Target, holo-[acyl-carrier-protein] synthase from Nitrospirales: MIIGIGIDLVRIDRLQAIATRWEDRFLARVYTCAERDECFARATPFPALAGRFALKEAMFKALGTGWNSGISWVEVEVFTDGTGKPMIRTSGKVHELLDSKKASTIHVTASHDGDYAIGQVILTKDDCEK

Starting binder, a nanobody numbered sequentially along its chain: QVQLQESGGGLVQAGGSLKLSCTASGLTDVLLATGWFRQIARKKREFVASIELIHGRTNYLDSVKGRFIISRDDAKNTLYLQMNSLKPEDTAVYYCAATKGPPEAIQPGADLYWGQGTQVTVSS

Backbone model:
Amino acid sequence: MIIGIGIDLVRIDRLQAIATRWEDRFLARVYTCAERDECFARATPFPALAGRFALKEAMFKALGTGWNSGISWVEVEVFTDGTGKPMIRTSGKVHELLDSKKASTIHVTASHDGDYAIGQVILTKDDCEK
Amino acid sequence: QVQLQESGGGLVQAGGSLKLSCTASGLTDVLLATGWFRQIARKKREFVASIELIHGRTNYLDSVKGRFIISRDDAKNTLYLQMNSLKPEDTAVYYCAATKGPPEAIQPGADLYWGQGTQVTVSS
Repeated sequence: MIIGIGIDLVRIDRLQAIATRWEDRFLARVYTCAERDECFARATPFPALAGRFALKEAMFKALGTGWNSGISWVEVEVFTDGTGKPMIRTSGKVHELLDSKKASTIHVTASHDGDYAIGQVILTKDDCEK
Repeated sequence: QVQLQESGGGLVQAGGSLKLSCTASGLTDVLLATGWFRQIARKKREFVASIELIHGRTNYLDSVKGRFIISRDDAKNTLYLQMNSLKPEDTAVYYCAATKGPPEAIQPGADLYWGQGTQVTVSS
């Protein structure tokens, strides 16, 4: 059963400009150490950073309401499996909110082309009665 | 710790304009979403407008849409609210608000950074 859907579109050049101006004050606010390490190992890190930002925003949109305090960007961590497919793990208040909504699976996809990166998240729950 | 300071409030005649400013200081953190709220006497604070740092997306209370314009200057770390065609019912204390979290957290009752408020009075 689908319990939430989120999508976000991010201009790569805009994110790069903000990351350049704010440096670690932005990067450490939004990205975990592992995310930064993985993205900056690439020849072109900003498309990957923008894709992860879009996925985090898509995740927050899919969760909807109920987060009035203490929510941090790094509570949504984007990583890749062995095939390069993006995955999300959660912690803190985001994880608690997922549990309260009975979310069992976080489906993610991301892409970038030209000036934009896009991220999509679908939250589903198990049908325990079926 | 982030500190927000509003300015630009005052007395104005109905139909007039004001531009509010909000400057953030204490900048160990970036503010990814910011907005304006207002409190009409003896009522709860209500959302007026918001703007996101990364997307530039804006959102407005229906009753101010088309009259108020929110903007920000990233270089000056300053948030603005241009208020046009002011009406007596726009009389309120206007508060700047911000979050280090996602823009979805800009809501009434949320745990936000707040300014101290600036009075706007619109005479008929």

The target site combines a hydrophobic helical surface (Ile18, Trp22, Phe26, Phe53, Phe60, Trp73) with the charges of Asp8, Arg14, Arg29, Glu57 and Lys61, and a loop from Trp67 to Ser72. The nanobody's CDR1 lies near Phe26 and Arg29, CDR2 reaches Ile18 and Asp8, and CDR3 covers Trp73 and the loop.

All structures and binding effects here are computed, not measured. Each mutant is compared with the baseline, the best design so far, and replaces it only if it ranks better.

Problem: What does D29E/G101K/E104Q, spanning CDR1 and CDR3, do to the starting design?

Solution: Predicted binding is reduced. Gln104 replaces a like-charge approach to target Glu57 with a hydrogen bond, and trades contact with Trp67 for Phe60. Lys101 hydrogen-bonds to the target's Ser69 backbone, and Glu29 keeps the salt bridge to target Arg29. These mostly favorable-looking contacts do not explain the decline.

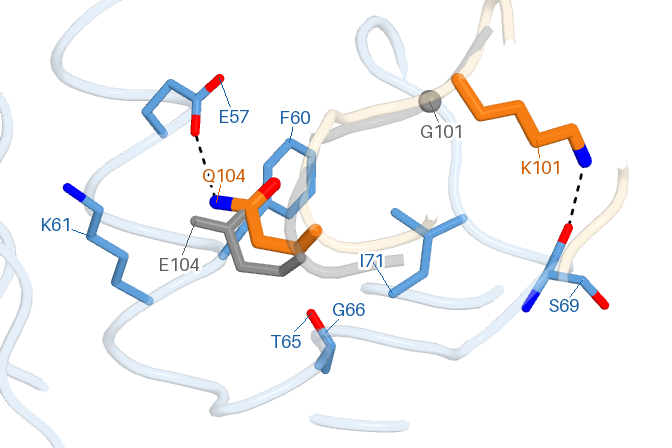
E104Q and G101K near target Glu57, Phe60 and Ser69, with old side chains gray, new ones orange and target residues blue. Here and below, any dashes link polar atoms that lie close in one sampled model; the text follows the consensus of the predictions, so the two can differ.

Problem: How does P103A, in CDR3, compare?

Solution: Predicted binding is essentially unchanged, so the baseline stays. Pro103 rests against target Glu57 and Trp73, whereas the smaller alanine makes no lasting contact. The ring seems to contribute little, or a new contact between binder Glu104 and target Lys61 may compensate.

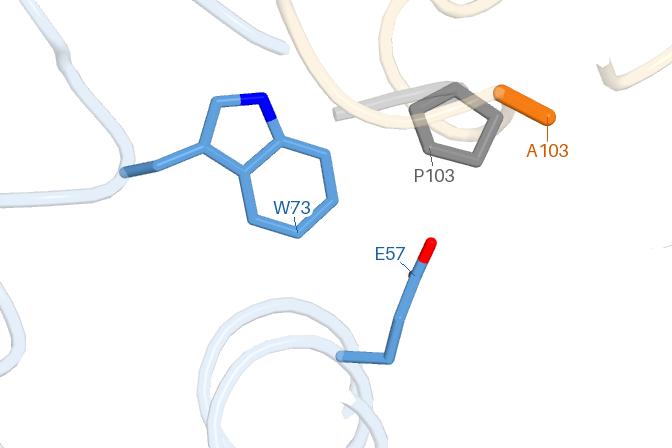
P103A beside target Glu57 and Trp73.

Problem: What happens with L32I/P102I, which puts isoleucine in CDR1 and CDR3?

Solution: The mutant ranks worse. Leu32 touches both target Phe26 and Trp73, but isoleucine, which branches closer to the backbone, keeps only Trp73. Ile102 preserves proline's contacts with target Phe60, Ile71 and Trp73. Either the lost aromatic contact or a less rigid CDR3 could be responsible.

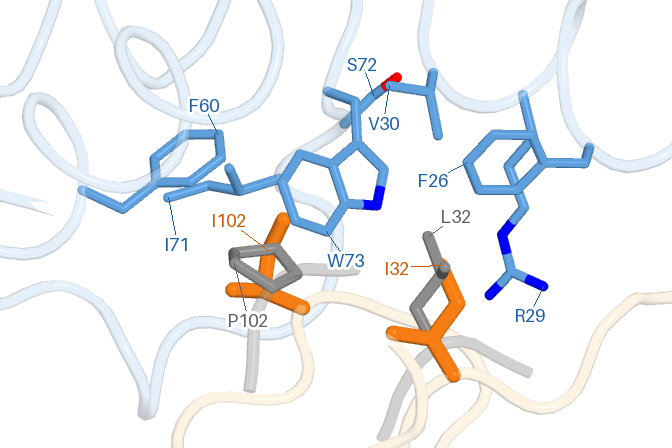
P102I and L32I among target Phe26, Phe60, Ile71 and Trp73.

Problem: What is the effect of A110L, late in CDR3?

Solution: Predicted binding is improved, and this becomes the baseline. Ala110 only grazes target Asn68, and leucine makes no persistent contact in this model, so the benefit may be indirect. Elsewhere, binder His55 gains contact with target Val10 and a hydrogen bond to the Leu9 backbone, while binder Arg57 loses its salt bridge to Asp8.

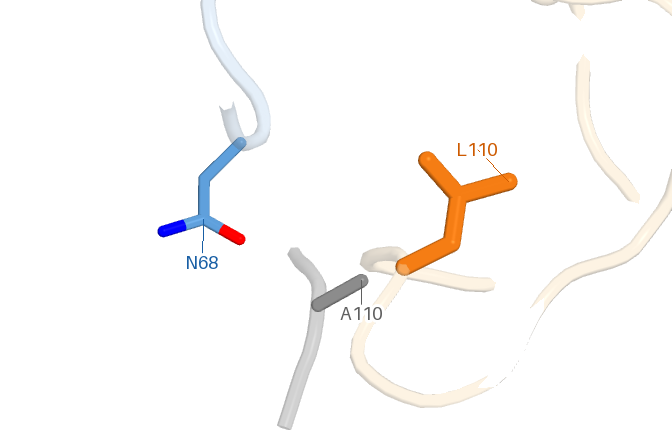
A110L beside target Asn68.

Problem: How does another CDR3 leucine, A105L, fare?

Solution: It is predicted to bind far more weakly. Ala105 has no lasting target contact, while leucine reaches target Trp67. However, binder His55 loses its new contacts with Leu9 and Val10. In this background, accommodating the larger side chain may disturb the fit elsewhere.

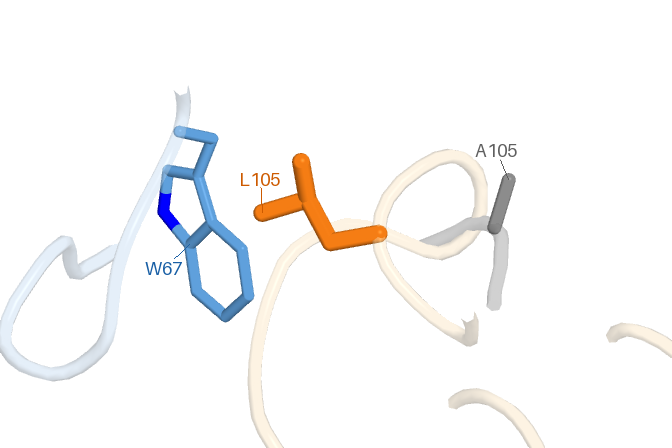
A105L beside target Trp67, with the old binder laid onto the new pose.

Problem: What follows from adding charges to CDR2 with L53K/G56D?

Solution: The mutant scores far below the baseline. Asp56 forms a salt bridge with target Arg14, which glycine hardly reaches. Lys53 still touches target Ile18, but binder positions 53 and 54 both lose their backbone hydrogen bonds to Arg14. The binder shifts, and its His55 leaves Val10 and Phe53. One salt bridge apparently cannot offset that rearrangement.

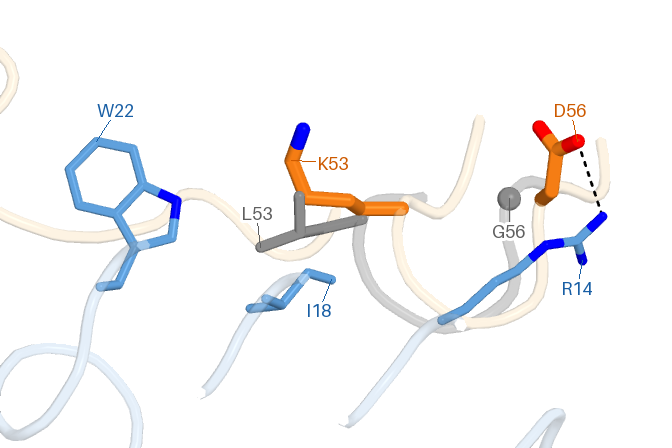
L53K and G56D near target Arg14, Ile18 and Trp22.

Problem: What about I54V/P102V/D111H, across CDR2 and CDR3?

Solution: Predicted binding is greatly reduced. Val54 retains the hydrophobic contacts with target Ile18, Phe26 and Phe53 but loses the backbone hydrogen bond to Arg14. Val102 loses target Ser72 and Trp73, and His111 gives up aspartate's hydrogen bond to Ser69. Each position loses something, so none can be singled out.

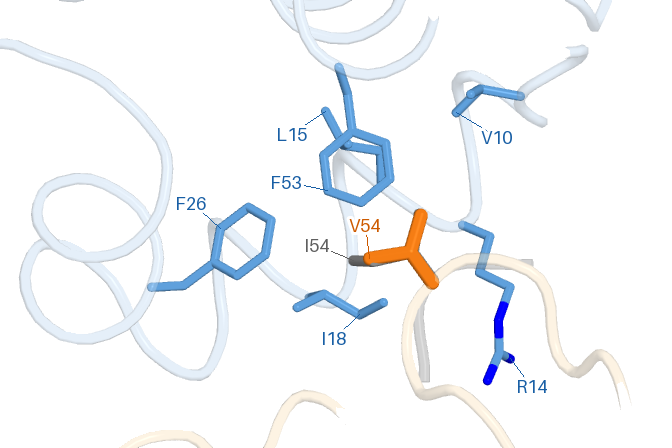
I54V among target Arg14, Ile18, Phe26 and Phe53.

Problem: How do the longer, flexible side chains of I54M/P102M perform?

Solution: This pair ranks far worse. Met54 extends to target Val10 and Leu15, and Met102 adds Trp67 and a backbone hydrogen bond to Trp73. Yet the bond from position 54 to target Arg14 disappears, and binder His55 no longer sits snugly against Asp8, Val10 and Phe53. The extra reach may come at this neighbor's expense.

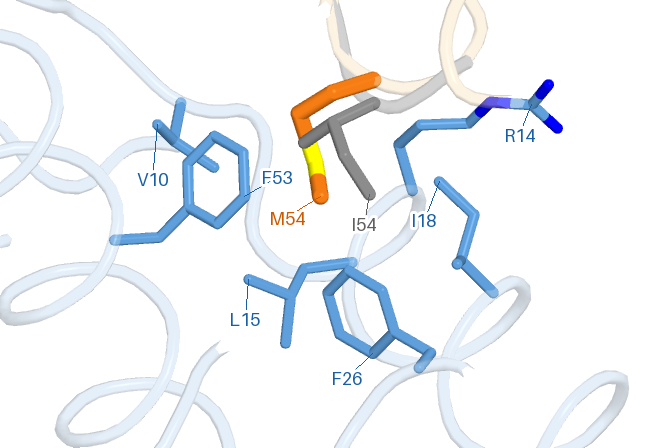
I54M among target Val10, Leu15, Ile18, Phe26 and Phe53.

Problem: What does D29E/K100S/I106L do in CDR1 and CDR3?

Solution: It is predicted to boost binding, and all three mutations join the baseline. Lys100 holds a positive charge near target Arg29, whereas Ser100 hydrogen-bonds to that arginine and keeps the backbone bond to Trp73. Glu29 maintains the salt bridge, and position 106 stays off the target. Binder Leu27 gains a backbone hydrogen bond to target Arg25. Relief of charge repulsion is a plausible cause, though K100S is not tested alone.

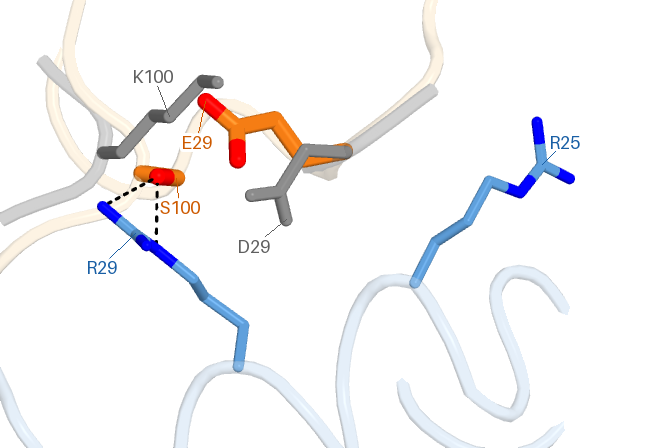
K100S and D29E near target Arg25 and Arg29.

Problem: What comes of placing valines in CDR1 and CDR3 with L27V/L32V/P102V?

Solution: Predicted binding is sharply reduced. Val27 still touches target Trp22 but loses the backbone bond to Arg25. Val32 reaches neither Phe26 nor Trp73, and Val102 loses target Ile71. Valine seems too short at position 32, echoing the partial loss of contact with isoleucine, but the other mutations may share the cost.

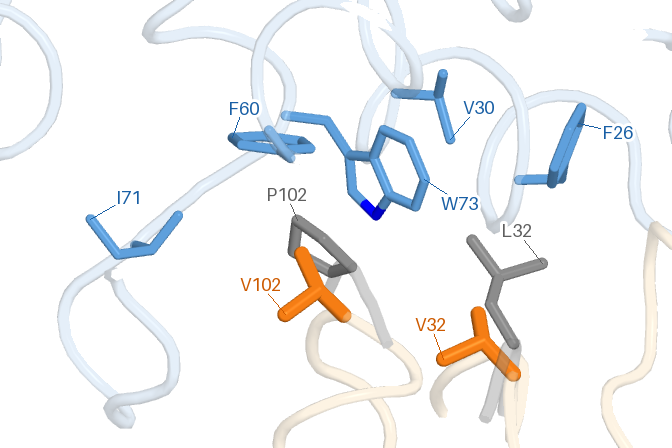
P102V and L32V among target Phe26, Phe60, Ile71 and Trp73.

Problem: How does H55R/L110K, adding positive charge to CDR2 and CDR3, compare?

Solution: It scores below the baseline. His55 hydrogen-bonds to target Asp8 and the Leu9 backbone while nestling against Phe53 and Glu57. Arginine exchanges this for a salt bridge to Asp8 and an unfavorable approach to Lys61. Leu110, which in this baseline lies against target Trp67, Asn68 and Ser69, becomes a lysine that bonds to the Trp67 backbone and touches Asn68. The polar gains probably fail to replace the close fit.

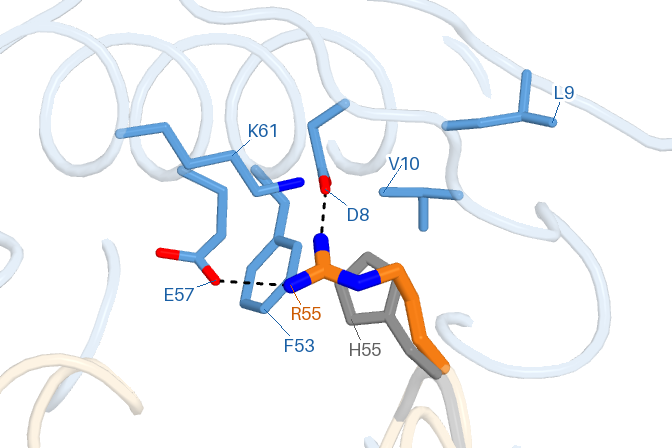
H55R near target Asp8, Leu9, Phe53, Glu57 and Lys61.

Problem: What happens when L27F/R57V/A105N alters all three CDRs?

Solution: The mutant is predicted to bind more weakly. Val57 removes a like-charge approach to target Lys61 but contacts nothing steadily. Asn105 swaps alanine's contact with target Ile71 for a hydrogen bond to its backbone and contact with Gly70. Phe27 keeps Trp22 but loses the bond to Arg25, and binder His55 loses its bond to Leu9. These losses may outweigh the gains.

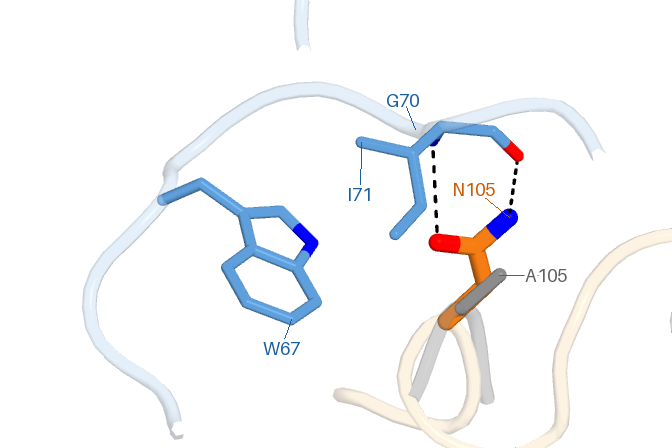
A105N beside target Trp67, Gly70 and Ile71.

Problem: What does the CDR3 pair A105L/P108L do?

Solution: Predicted binding is improved, and both mutations are carried forward. Position 105 moves from target Ile71 to Trp67, and Leu108 reaches the same tryptophan where proline had no lasting contact. Binder Pro102 joins them, forming a hydrophobic cluster around the indole ring, and binder Asp111 gains a hydrogen bond to Ser69. A105L alone ranked far worse earlier, so its effect may depend on Leu108 or the intervening mutations, or Leu108 may supply the gain itself.

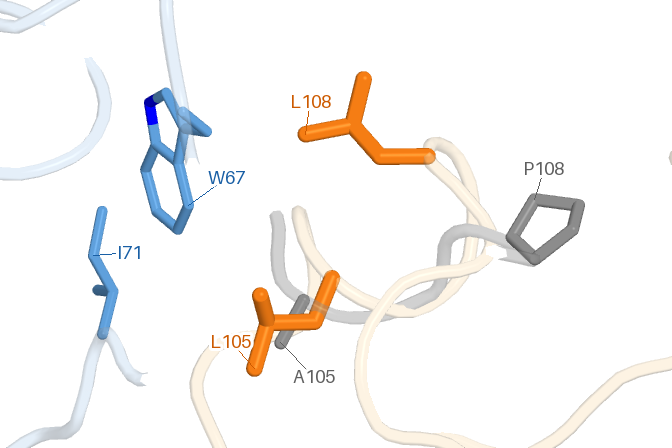
A105L and P108L near target Trp67 and Ile71.

Problem: What is the effect of lengthening a polar CDR3 side chain with S100Q?

Solution: It is predicted to diminish binding. Glutamine keeps serine's hydrogen bonds to target Arg29 and Trp73, but CDR1 loosens. Binder Glu29 loses its salt bridge, Leu27 leaves target Trp22, and Val30 loses a backbone bond to Arg25. The longer side chain may crowd the space around the target's Arg29.

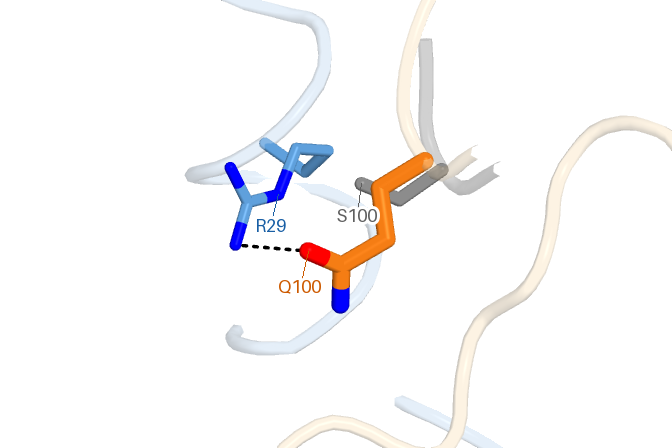
S100Q beside target Arg29.

Problem: How does G101I/L110I/D111E, all within CDR3, fare?

Solution: It ranks far worse. Ile101, like glycine, only brushes the target, and Ile110 keeps target Trp67 but loses Asn68. Glu111 trades aspartate's hydrogen bond to Ser69 for one to the Ile71 backbone. Binder Pro102, Glu104 and Leu108 all leave Trp67, suggesting that a reshaped CDR3 breaks up the cluster.

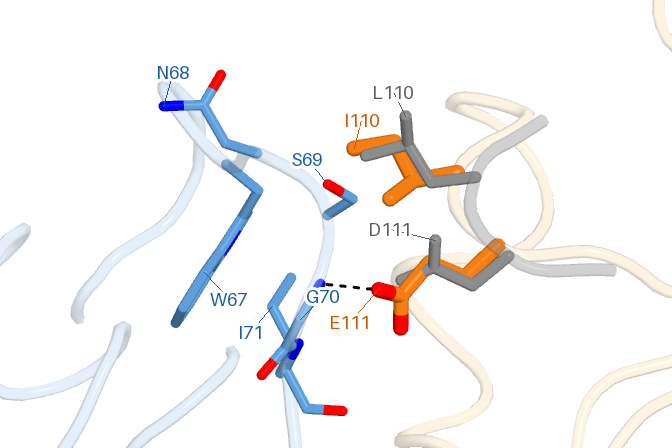
D111E and L110I along the target loop from Trp67 to Ile71.

The best design overall carries D29E/K100S/A105L/I106L/P108L/A110L. It ranks far better than the start, and its interface is predicted with confidence.

Final sequence: QVQLQESGGGLVQAGGSLKLSCTASGLTEVLLATGWFRQIARKKREFVASIELIHGRTNYLDSVKGRFIISRDDAKNTLYLQMNSLKPEDTAVYYCAATSGPPELLQLGLDLYWGQGTQVTVSS

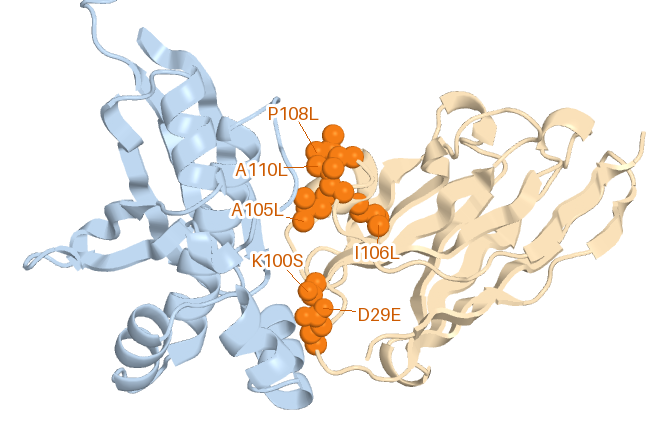
The final complex, with the target pale blue, the binder pale orange and side chains that differ from the start as orange spheres.

Against this target, the predictions favor hydrophobic cover for the aromatic residues. Binder Leu32 spans target Phe26 and Trp73, Ile54 meets Phe26 and Phe53, and Pro102 lies among Phe60, Trp67 and Trp73. Leucines at binder positions 105, 108 and 110 together surround target Trp67. Pro103, by contrast, tolerates alanine.

The favored polar partners are an acid at binder position 29 and a small, neutral serine at 100 for target Arg29, histidine at 55 for Asp8 and the Leu9 backbone, and aspartate at 111 for Ser69.

The predictions argue against glutamine at 100 and against assuming that Leu105 helps in every background. They also disfavor beta-branched residues at 32, replacing Ile54, Gly101 or Pro102, and new charges in CDR2, although these are seen only in combined mutants. An added salt bridge or hydrophobic contact tends to be a poor trade when it disturbs the fit of its neighbors.